# Fitting a minibinder to a UBP-type domain

How do you cover a protein surface that mixes oily side chains with acidic groups and exposed backbone? Nonpolar patches gain from shedding water, but polar groups need replacement partners when they are buried. That is the problem posed by our target, a UBP-type domain-containing protein from Rhabditida. Every structure here, and every gain, loss or tie, is computed rather than measured.

Here is the target: MWNKENDEAGSSTNPEIPPELAMHTVVPLTTCPHLEQVQPLPEIGIDAHSVCTACHLGAEPWLCLTCYRAQCGRYVHEHALLHHLETAHPMALSLADLSVWCYPCEAYVHNEVLIPAKSSAHESKFGERMPF

And here is our starting minibinder, 64 residues long: MTVRFEGYLIYLYMFYYPKLKGYQFSAQVWKDGDLYAFMFWFRDSAKYFRKFEEMVKEYVKKLN

The two are predicted to dock like this:
């Protein structure tokens, strides 16, 4: 059922909300066969302001959790998807919102294995440890 | 932004996509070290971020 919160100009001409405008909730997988390919956090940690190593743009960076290279997402040039296709590395961390995506499972995942990377990226973005 | 509500820890994010000319709001809902949900909302203005927070809190109330 479409939400009646649409009191803006679009409601009079379009009764449906495009999928990208709807709020949605995702319950992440708690385990995934590809978690074993997540490598230890690099000693220098994560720089959440990393840029895509292929096109050098800083918009929508994703970090590969196997080799820790940053690549842009689908709303830029999709180098993160290309990296997965070229290397088979399965999992990437969004440096925008710290979600983790598994390409083979086509799902968001959270597991204790991912906490070091999420915490390091959070600290880089906000200057403070991620409170648990 | 970090919010503590009803025993949950909520991380809220806002990210602007220039190509889409809009903002994606994201939330992570945590309790006792467990991640219960991601929530996402895309809007054309940052002014909806406070409403997004209220919607996340309403979701959290239903978990209790």
């Amino acid at each position: 059922m479409w939400n009646k919160e649409n009191d803006e100009a679009g409601s009079s001409t379009n009764p449906e909300i495009p999928p990208e405008l709807a709020m949605h909730t995702v319950v992440p997988l708690t385990t995934c066969p590809h978690l074993e390919q997540v490598q230890p956090l690099p000693e220098i940690g994560i720089d959440a302001h990393s840029v895509c190593t292929a096109c050098h743009l800083g918009a929508e960076p994703w970090l590969c959790l196997t080799c820790y290279r940053a690549q842009c997402g689908r709303y830029v040039h999709e180098h993160a998807l290309l990296h997965h296709l070229e290397t088979a590395h399965p999992m990437a961390l969004s440096l925008a919102d710290l979600s983790v995506w598994c390409y083979p499972c086509e799902a968001y995942v959270h597991n204790e294995v991912l906490i070091p990377a999420k915490s390091s990226a959070h600290e880089s973005k906000f200057g403070e440890r991620m409170p648990f | 932004m970090t919010v503590r509500f009803e025993g949950y820890l909520i991380y809220l994010y806002m990210f602007y996509y220039p190509k889409l000319k809009g903002y994606q709001f994201s939330a992570q809902v945590w309790k006792d070290g467990d991640l219960y949900a991601f929530m996402f909302w895309f809007r054309d203005s940052a002014k909806y971020f406070r409403k997004f927070e209220e919607m996340v809190k309403e979701y959290v109330k239903k978990l209790n």

The binder's fourth strand pairs with the target backbone at H24 and V26. Its second and third strands cover the area around target D97, and its helix rests against target M23 and T25. Each step changes the current lead, the best design so far, and is compared with it.

## 1. Y13V + F52Y

In terms of predicted binding, Y13V + F52Y is neither a gain nor a loss, so we keep the starting design. On strand 2, valine still reaches target D97 but gives up L98 and F126, which binder Y11 picks up, perhaps compensating. Helix position 52 meets target M23 with either ring.

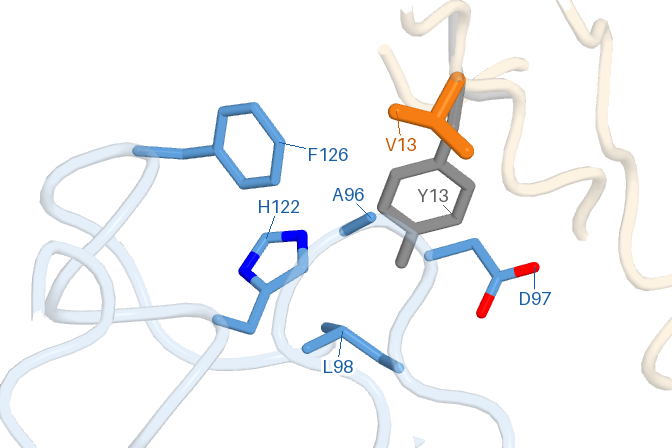
Y13V, with the old side chain in gray, the new in orange, and target residues including D97, L98 and F126 in blue. Here and below, any dashes link polar atoms that lie close in one sampled model; the discussion ignores those that don't recur across predictions.

## 2. F38L

So here's the deal with F38L: it is predicted to bind far better, and it becomes the current lead. This strand 4 residue keeps its backbone hydrogen bond to target V26 and its contact with Y108, while letting go of P28 and S99. Touching more is evidently no guarantee of fitting well. The smaller side chain may let the paired strands settle together more comfortably.

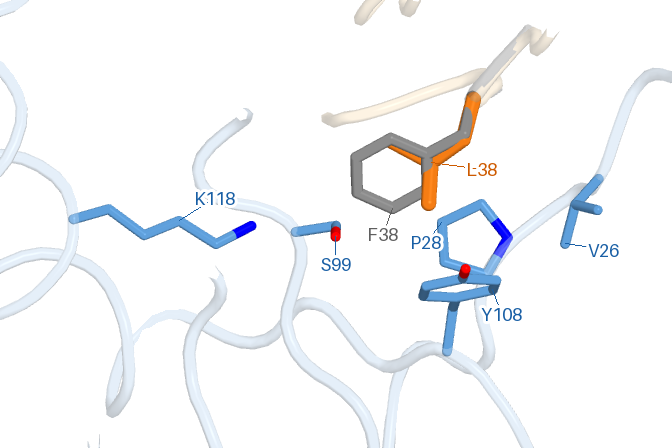
F38L beside target V26, P28, S99 and Y108.

## 3. R43N

With R43N, modelled binding stays put, and so does the current lead. Neither side chain at this strand 4 position holds a lasting contact with the target, so there seems little to lose by removing the charge.

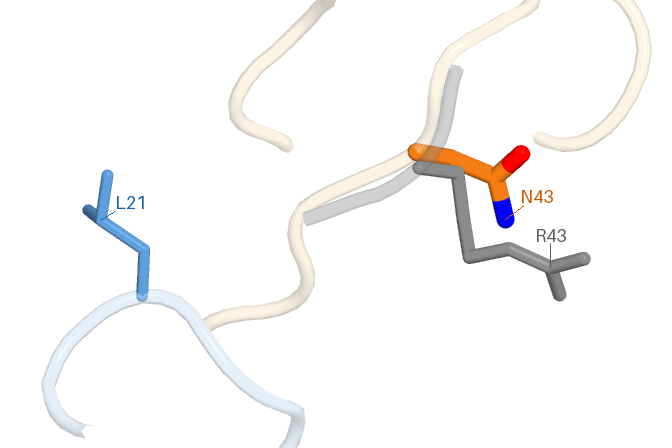
R43N near target L21.

## 4. R4D

R4D leaves the predicted interaction undisturbed, and we don't keep it. On strand 1, arginine only grazes target P131, and aspartate finds no stable partner. This position is probably too peripheral for even a charge reversal to matter much.

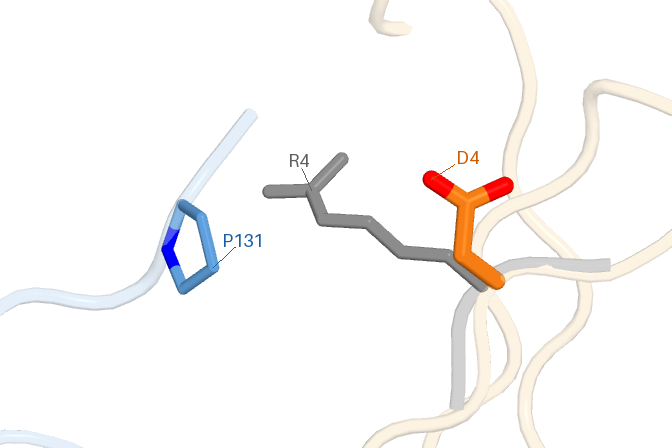
R4D near target P131.

## 5. S26A + Q28I

As far as predicted binding goes, S26A + Q28I is severely detrimental and is dropped. On strand 3 of the current lead, S26 hydrogen-bonds to target D97, and Q28 to the backbone of D97 and L98. Neither new side chain can do that, so covering this patch would plausibly strand its polar groups. The variant cannot be placed reliably on the target, however, and we cannot apportion blame between the changes.

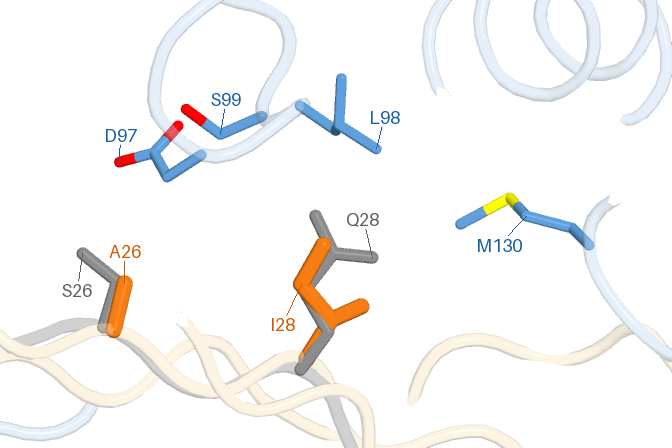
S26A + Q28I with target D97, L98 and S99.

## 6. L35F + F40S

In terms of computed binding, L35F + F40S is a long way back from the current lead, which stands. Both changes sit on strand 4. Position 35 still meets target P28 and H110. Serine at 40 preserves the backbone bond to target H24 but loses the ring's packing against M1, H24, V26 and Y108. That vacancy is a likely cause, though L35F may contribute.

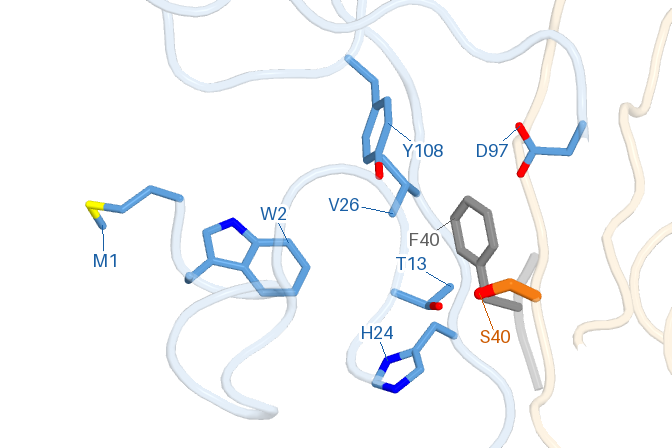
F40S among target M1, H24, V26 and Y108.

## 7. F40K

Here's the deal with F40K: it is expected to bind far worse, so we discard it. Lysine keeps the backbone bond, touches target H24 and Y108, and even forms a salt bridge with D97, but it loses M1 and V26. An ion pair apparently cannot repay the cost of removing the ring and partly burying a charge.

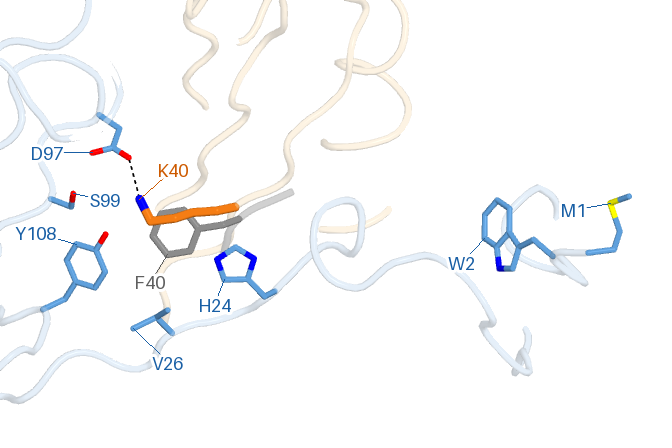
F40K with target H24, V26, D97 and Y108.

## 8. Y59F

What happens to predicted binding with Y59F is that it holds level, and we keep tyrosine. Either ring on the binder's helix lies against target T25, suggesting that the hydroxyl adds little.

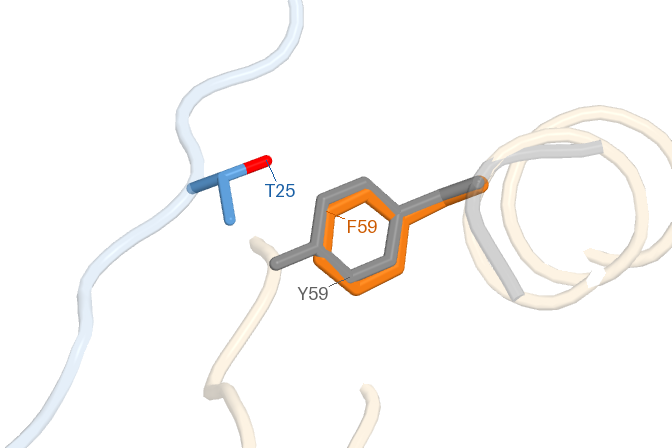
Y59F beside target T25.

## 9. R43I

With R43I, the modelled interaction is essentially undisturbed, and the current lead stays. Isoleucine leans on target E20, where arginine had no settled contact. A new contact at the rim need not bring a benefit.

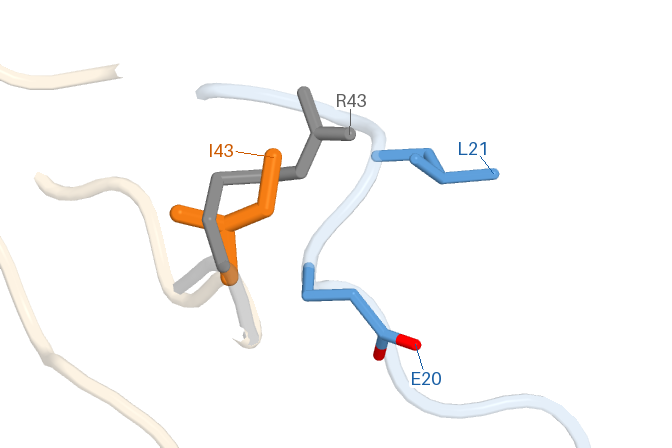
R43I near target E20 and L21.

## 10. L38I

As far as computed binding goes, L38I is neutral, so leucine remains. Isoleucine preserves the backbone bond to target V26 and the packing on Y108, and also reaches P28. Since phenylalanine touched P28 too, that contact was probably not its problem; the ring's size or shape is a better guess.

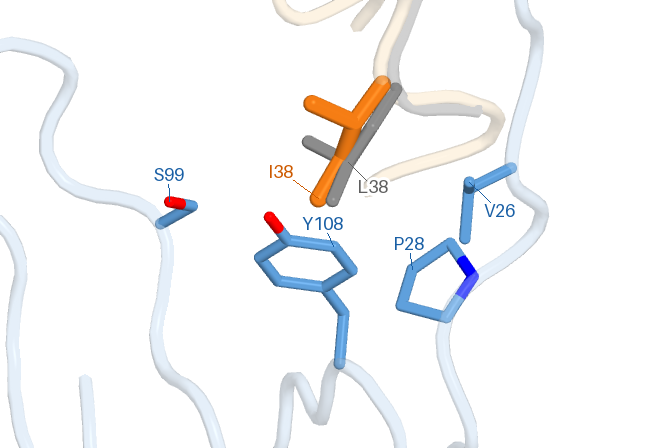
L38I beside target V26, P28 and Y108.

## 11. L35Y + W41V

In terms of predicted binding, L35Y + W41V is a setback, and we leave it behind. Tyrosine at 35 retains leucine's contacts with target P28 and H110. Further along strand 4, valine still meets target M23 but loses tryptophan's hydrogen bond to the L21 backbone. Binder F40 also comes away from target Y108. Either change could be responsible.

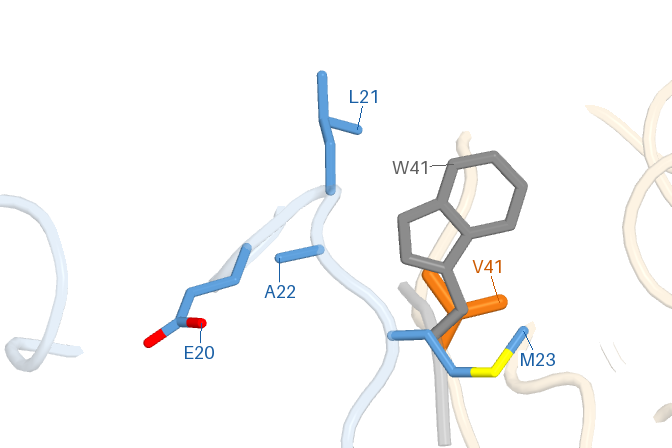
W41V with target L21, A22 and M23.

## 12. A37G

The story with A37G is that it is predicted to bind worse, so alanine stays. Alanine only brushes target T25, V26 and P28, and glycine still brushes the latter two, so contacts explain little. Glycine's flexibility may loosen strand 4 just where it pairs with the target.

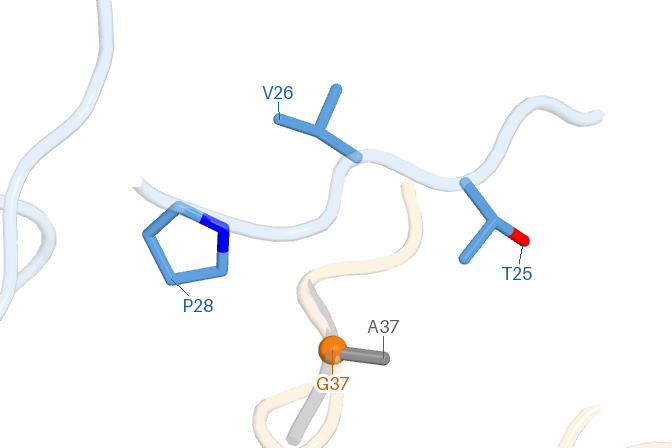
A37G near target T25, V26 and P28.

## 13. F15N

What happens to computed binding with F15N is that it goes up, and this variant becomes the current lead. On strand 2, phenylalanine lay against target A96 and D97. Asparagine keeps touching A96 and adds a hydrogen bond to its backbone. A small amide seems to suit this polar loop better than a ring that simply covers it.

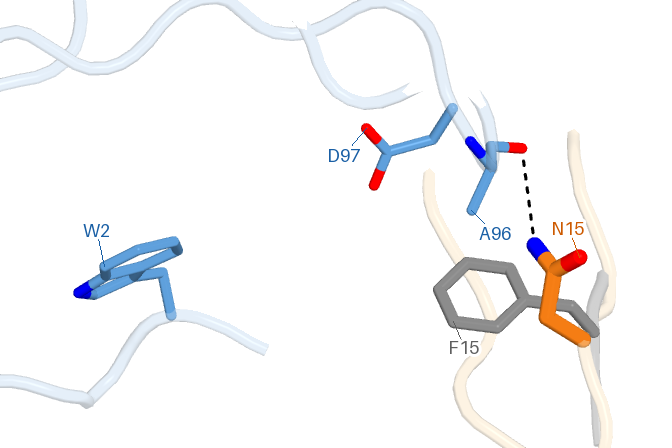
F15N beside target A96 and D97.

## 14. Y11M + Y13F

With Y11M + Y13F, the predicted interaction is reinforced, and we carry both strand 2 changes forward. Methionine keeps target M130, giving up contact with H122 and P131, including a hydrogen bond to the P131 backbone. Phenylalanine at 13 holds target D97 and F126 and adds L98. Shedding the hydroxyls may improve the nonpolar fit, but the credit belongs to the pair.

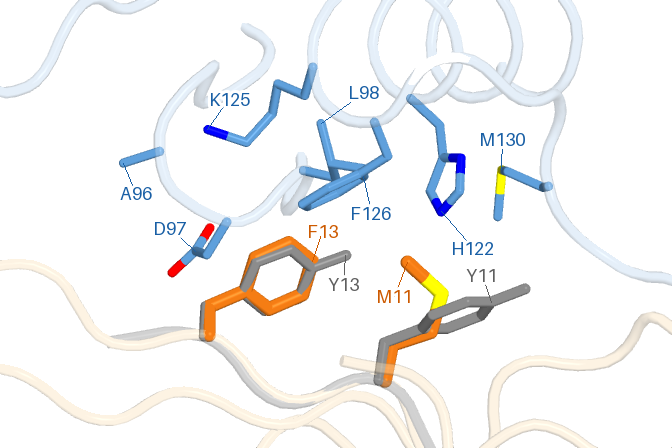
Y11M + Y13F with target D97, L98, H122, F126 and M130.

## 15. Y36V

As far as modelled binding goes, Y36V is neutral and is not kept. Large or small, this strand 4 residue only skims target V27 and P28, which probably explains the indifference.

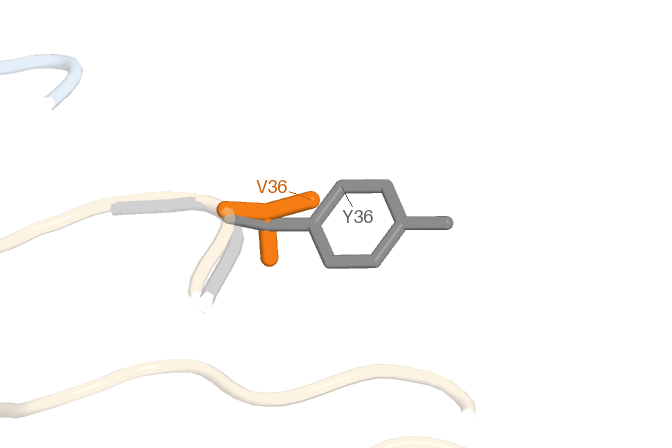
Y36V, with no target residue close enough to be drawn.

## 16. L35F + Y59F

In terms of predicted binding, L35F + Y59F falls behind the current lead, so we drop it. Position 35 still meets target P28 and H110, and 59 still meets T25, so their contacts offer no explanation. Y59F alone was neutral in an earlier background, which points toward L35F. Notice that steps 6 and 11 also put a ring at 35 and also lost ground.

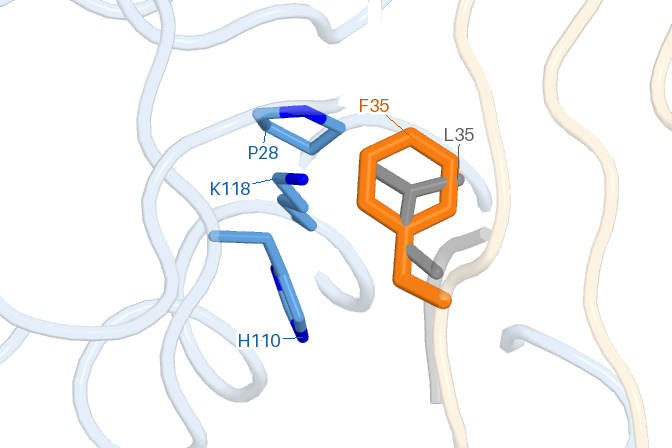
L35F beside target P28 and H110.

## 17. W41Y

Here's the deal with W41Y: it is expected to bind about the same, and tryptophan stays. Tyrosine loses target A22 but still covers M23, so a smaller aromatic side chain appears sufficient here.

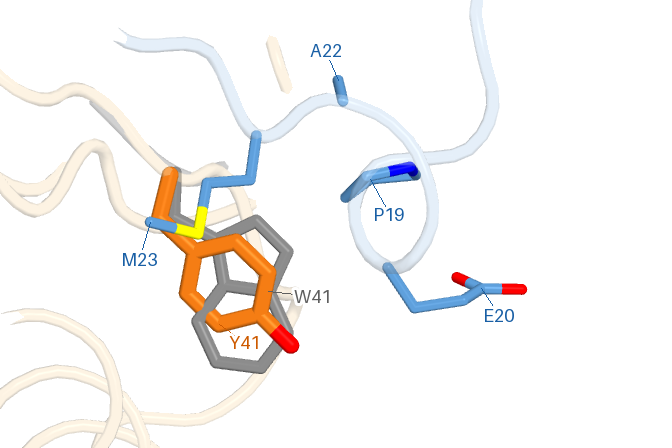
W41Y near target A22 and M23.

## 18. A37W

Due to A37W, the computed interaction is undermined, and we keep alanine. Tryptophan presses against target T25 and V27, where alanine made only glancing contact with this stretch. Its bulk may strain the strand pairing. Taken with glycine, this suggests a position suited to a small side chain without extra backbone freedom.

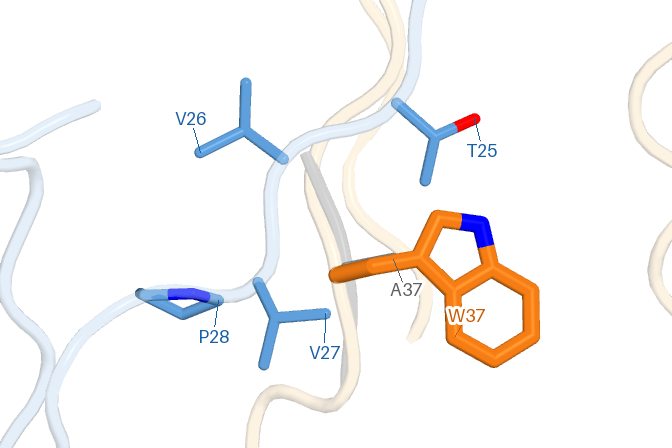
A37W alongside target T25, V26, V27 and P28.

## 19. M11R + Y17D

With M11R + Y17D, predicted binding goes down, and the current lead stands. Arginine keeps target M130 and adds packing and hydrogen bonds at H122 and P131. Further along strand 2, aspartate keeps target Y75 but loses tyrosine's contact with E60. Repulsion between the acids could be at work, as could the cost of stripping water from arginine; this step cannot separate them.

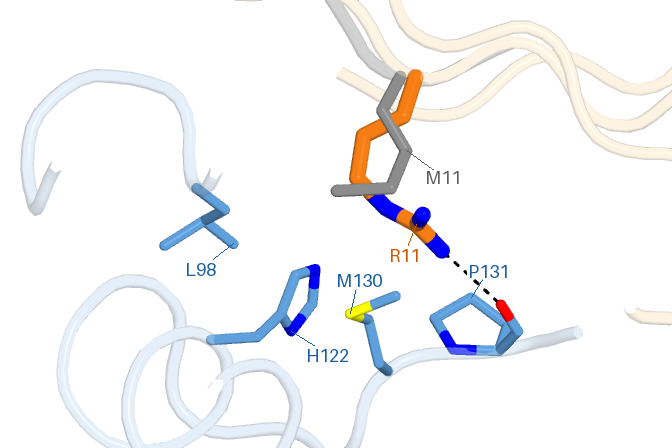
M11R with target H122, M130 and P131.

## What this target wants

Our best design is the one from step 14, carrying Y11M + Y13F + F15N + F38L. It is predicted to bind far better than the start, with a confidently modelled interface.

Here is its sequence: MTVRFEGYLIMLFMNYYPKLKGYQFSAQVWKDGDLYALMFWFRDSAKYFRKFEEMVKEYVKKLN

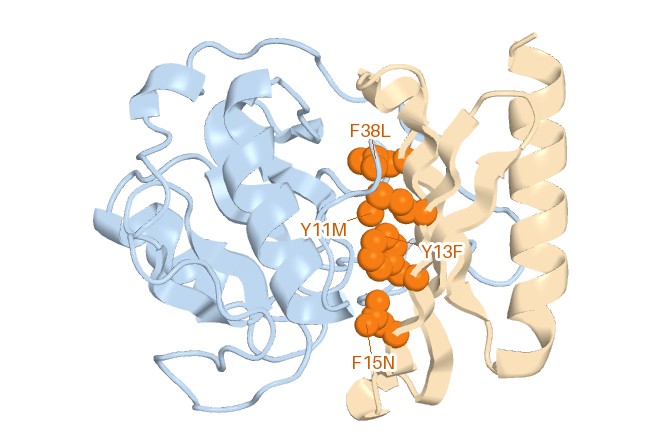
The whole final complex, with the target in pale blue, the binder in pale orange, and Y11M, Y13F, F15N and F38L as orange spheres.

The predictions favor a fourth strand paired with target H24 and V26, with carefully sized side chains: alanine at binder position 37, leucine or isoleucine at 38, and phenylalanine at 40 against target Y108. Leucine looks safest at 35, and either tryptophan or tyrosine at 41 can cover target M23.

Around target A96 and D97, they favor neutral hydrogen-bonding partners: binder N15, and S26 and Q28 as a pair. Next door, they favor binder M11 and F13 together, against target L98, F126 and M130. Binder L9 and W30 also cover the target's C-terminal end, though neither was varied.

They argue against lysine at 40 and probably serine too, phenylalanine at 38, glycine or tryptophan at 37, the charged pair M11R + Y17D, and probably rings at 35. The changes tried at peripheral positions 4, 36 and 43 make little difference. So the modelled answer to our opening problem is to give the target's polar groups partners, and to cover its nonpolar patches with side chains that fit the space available.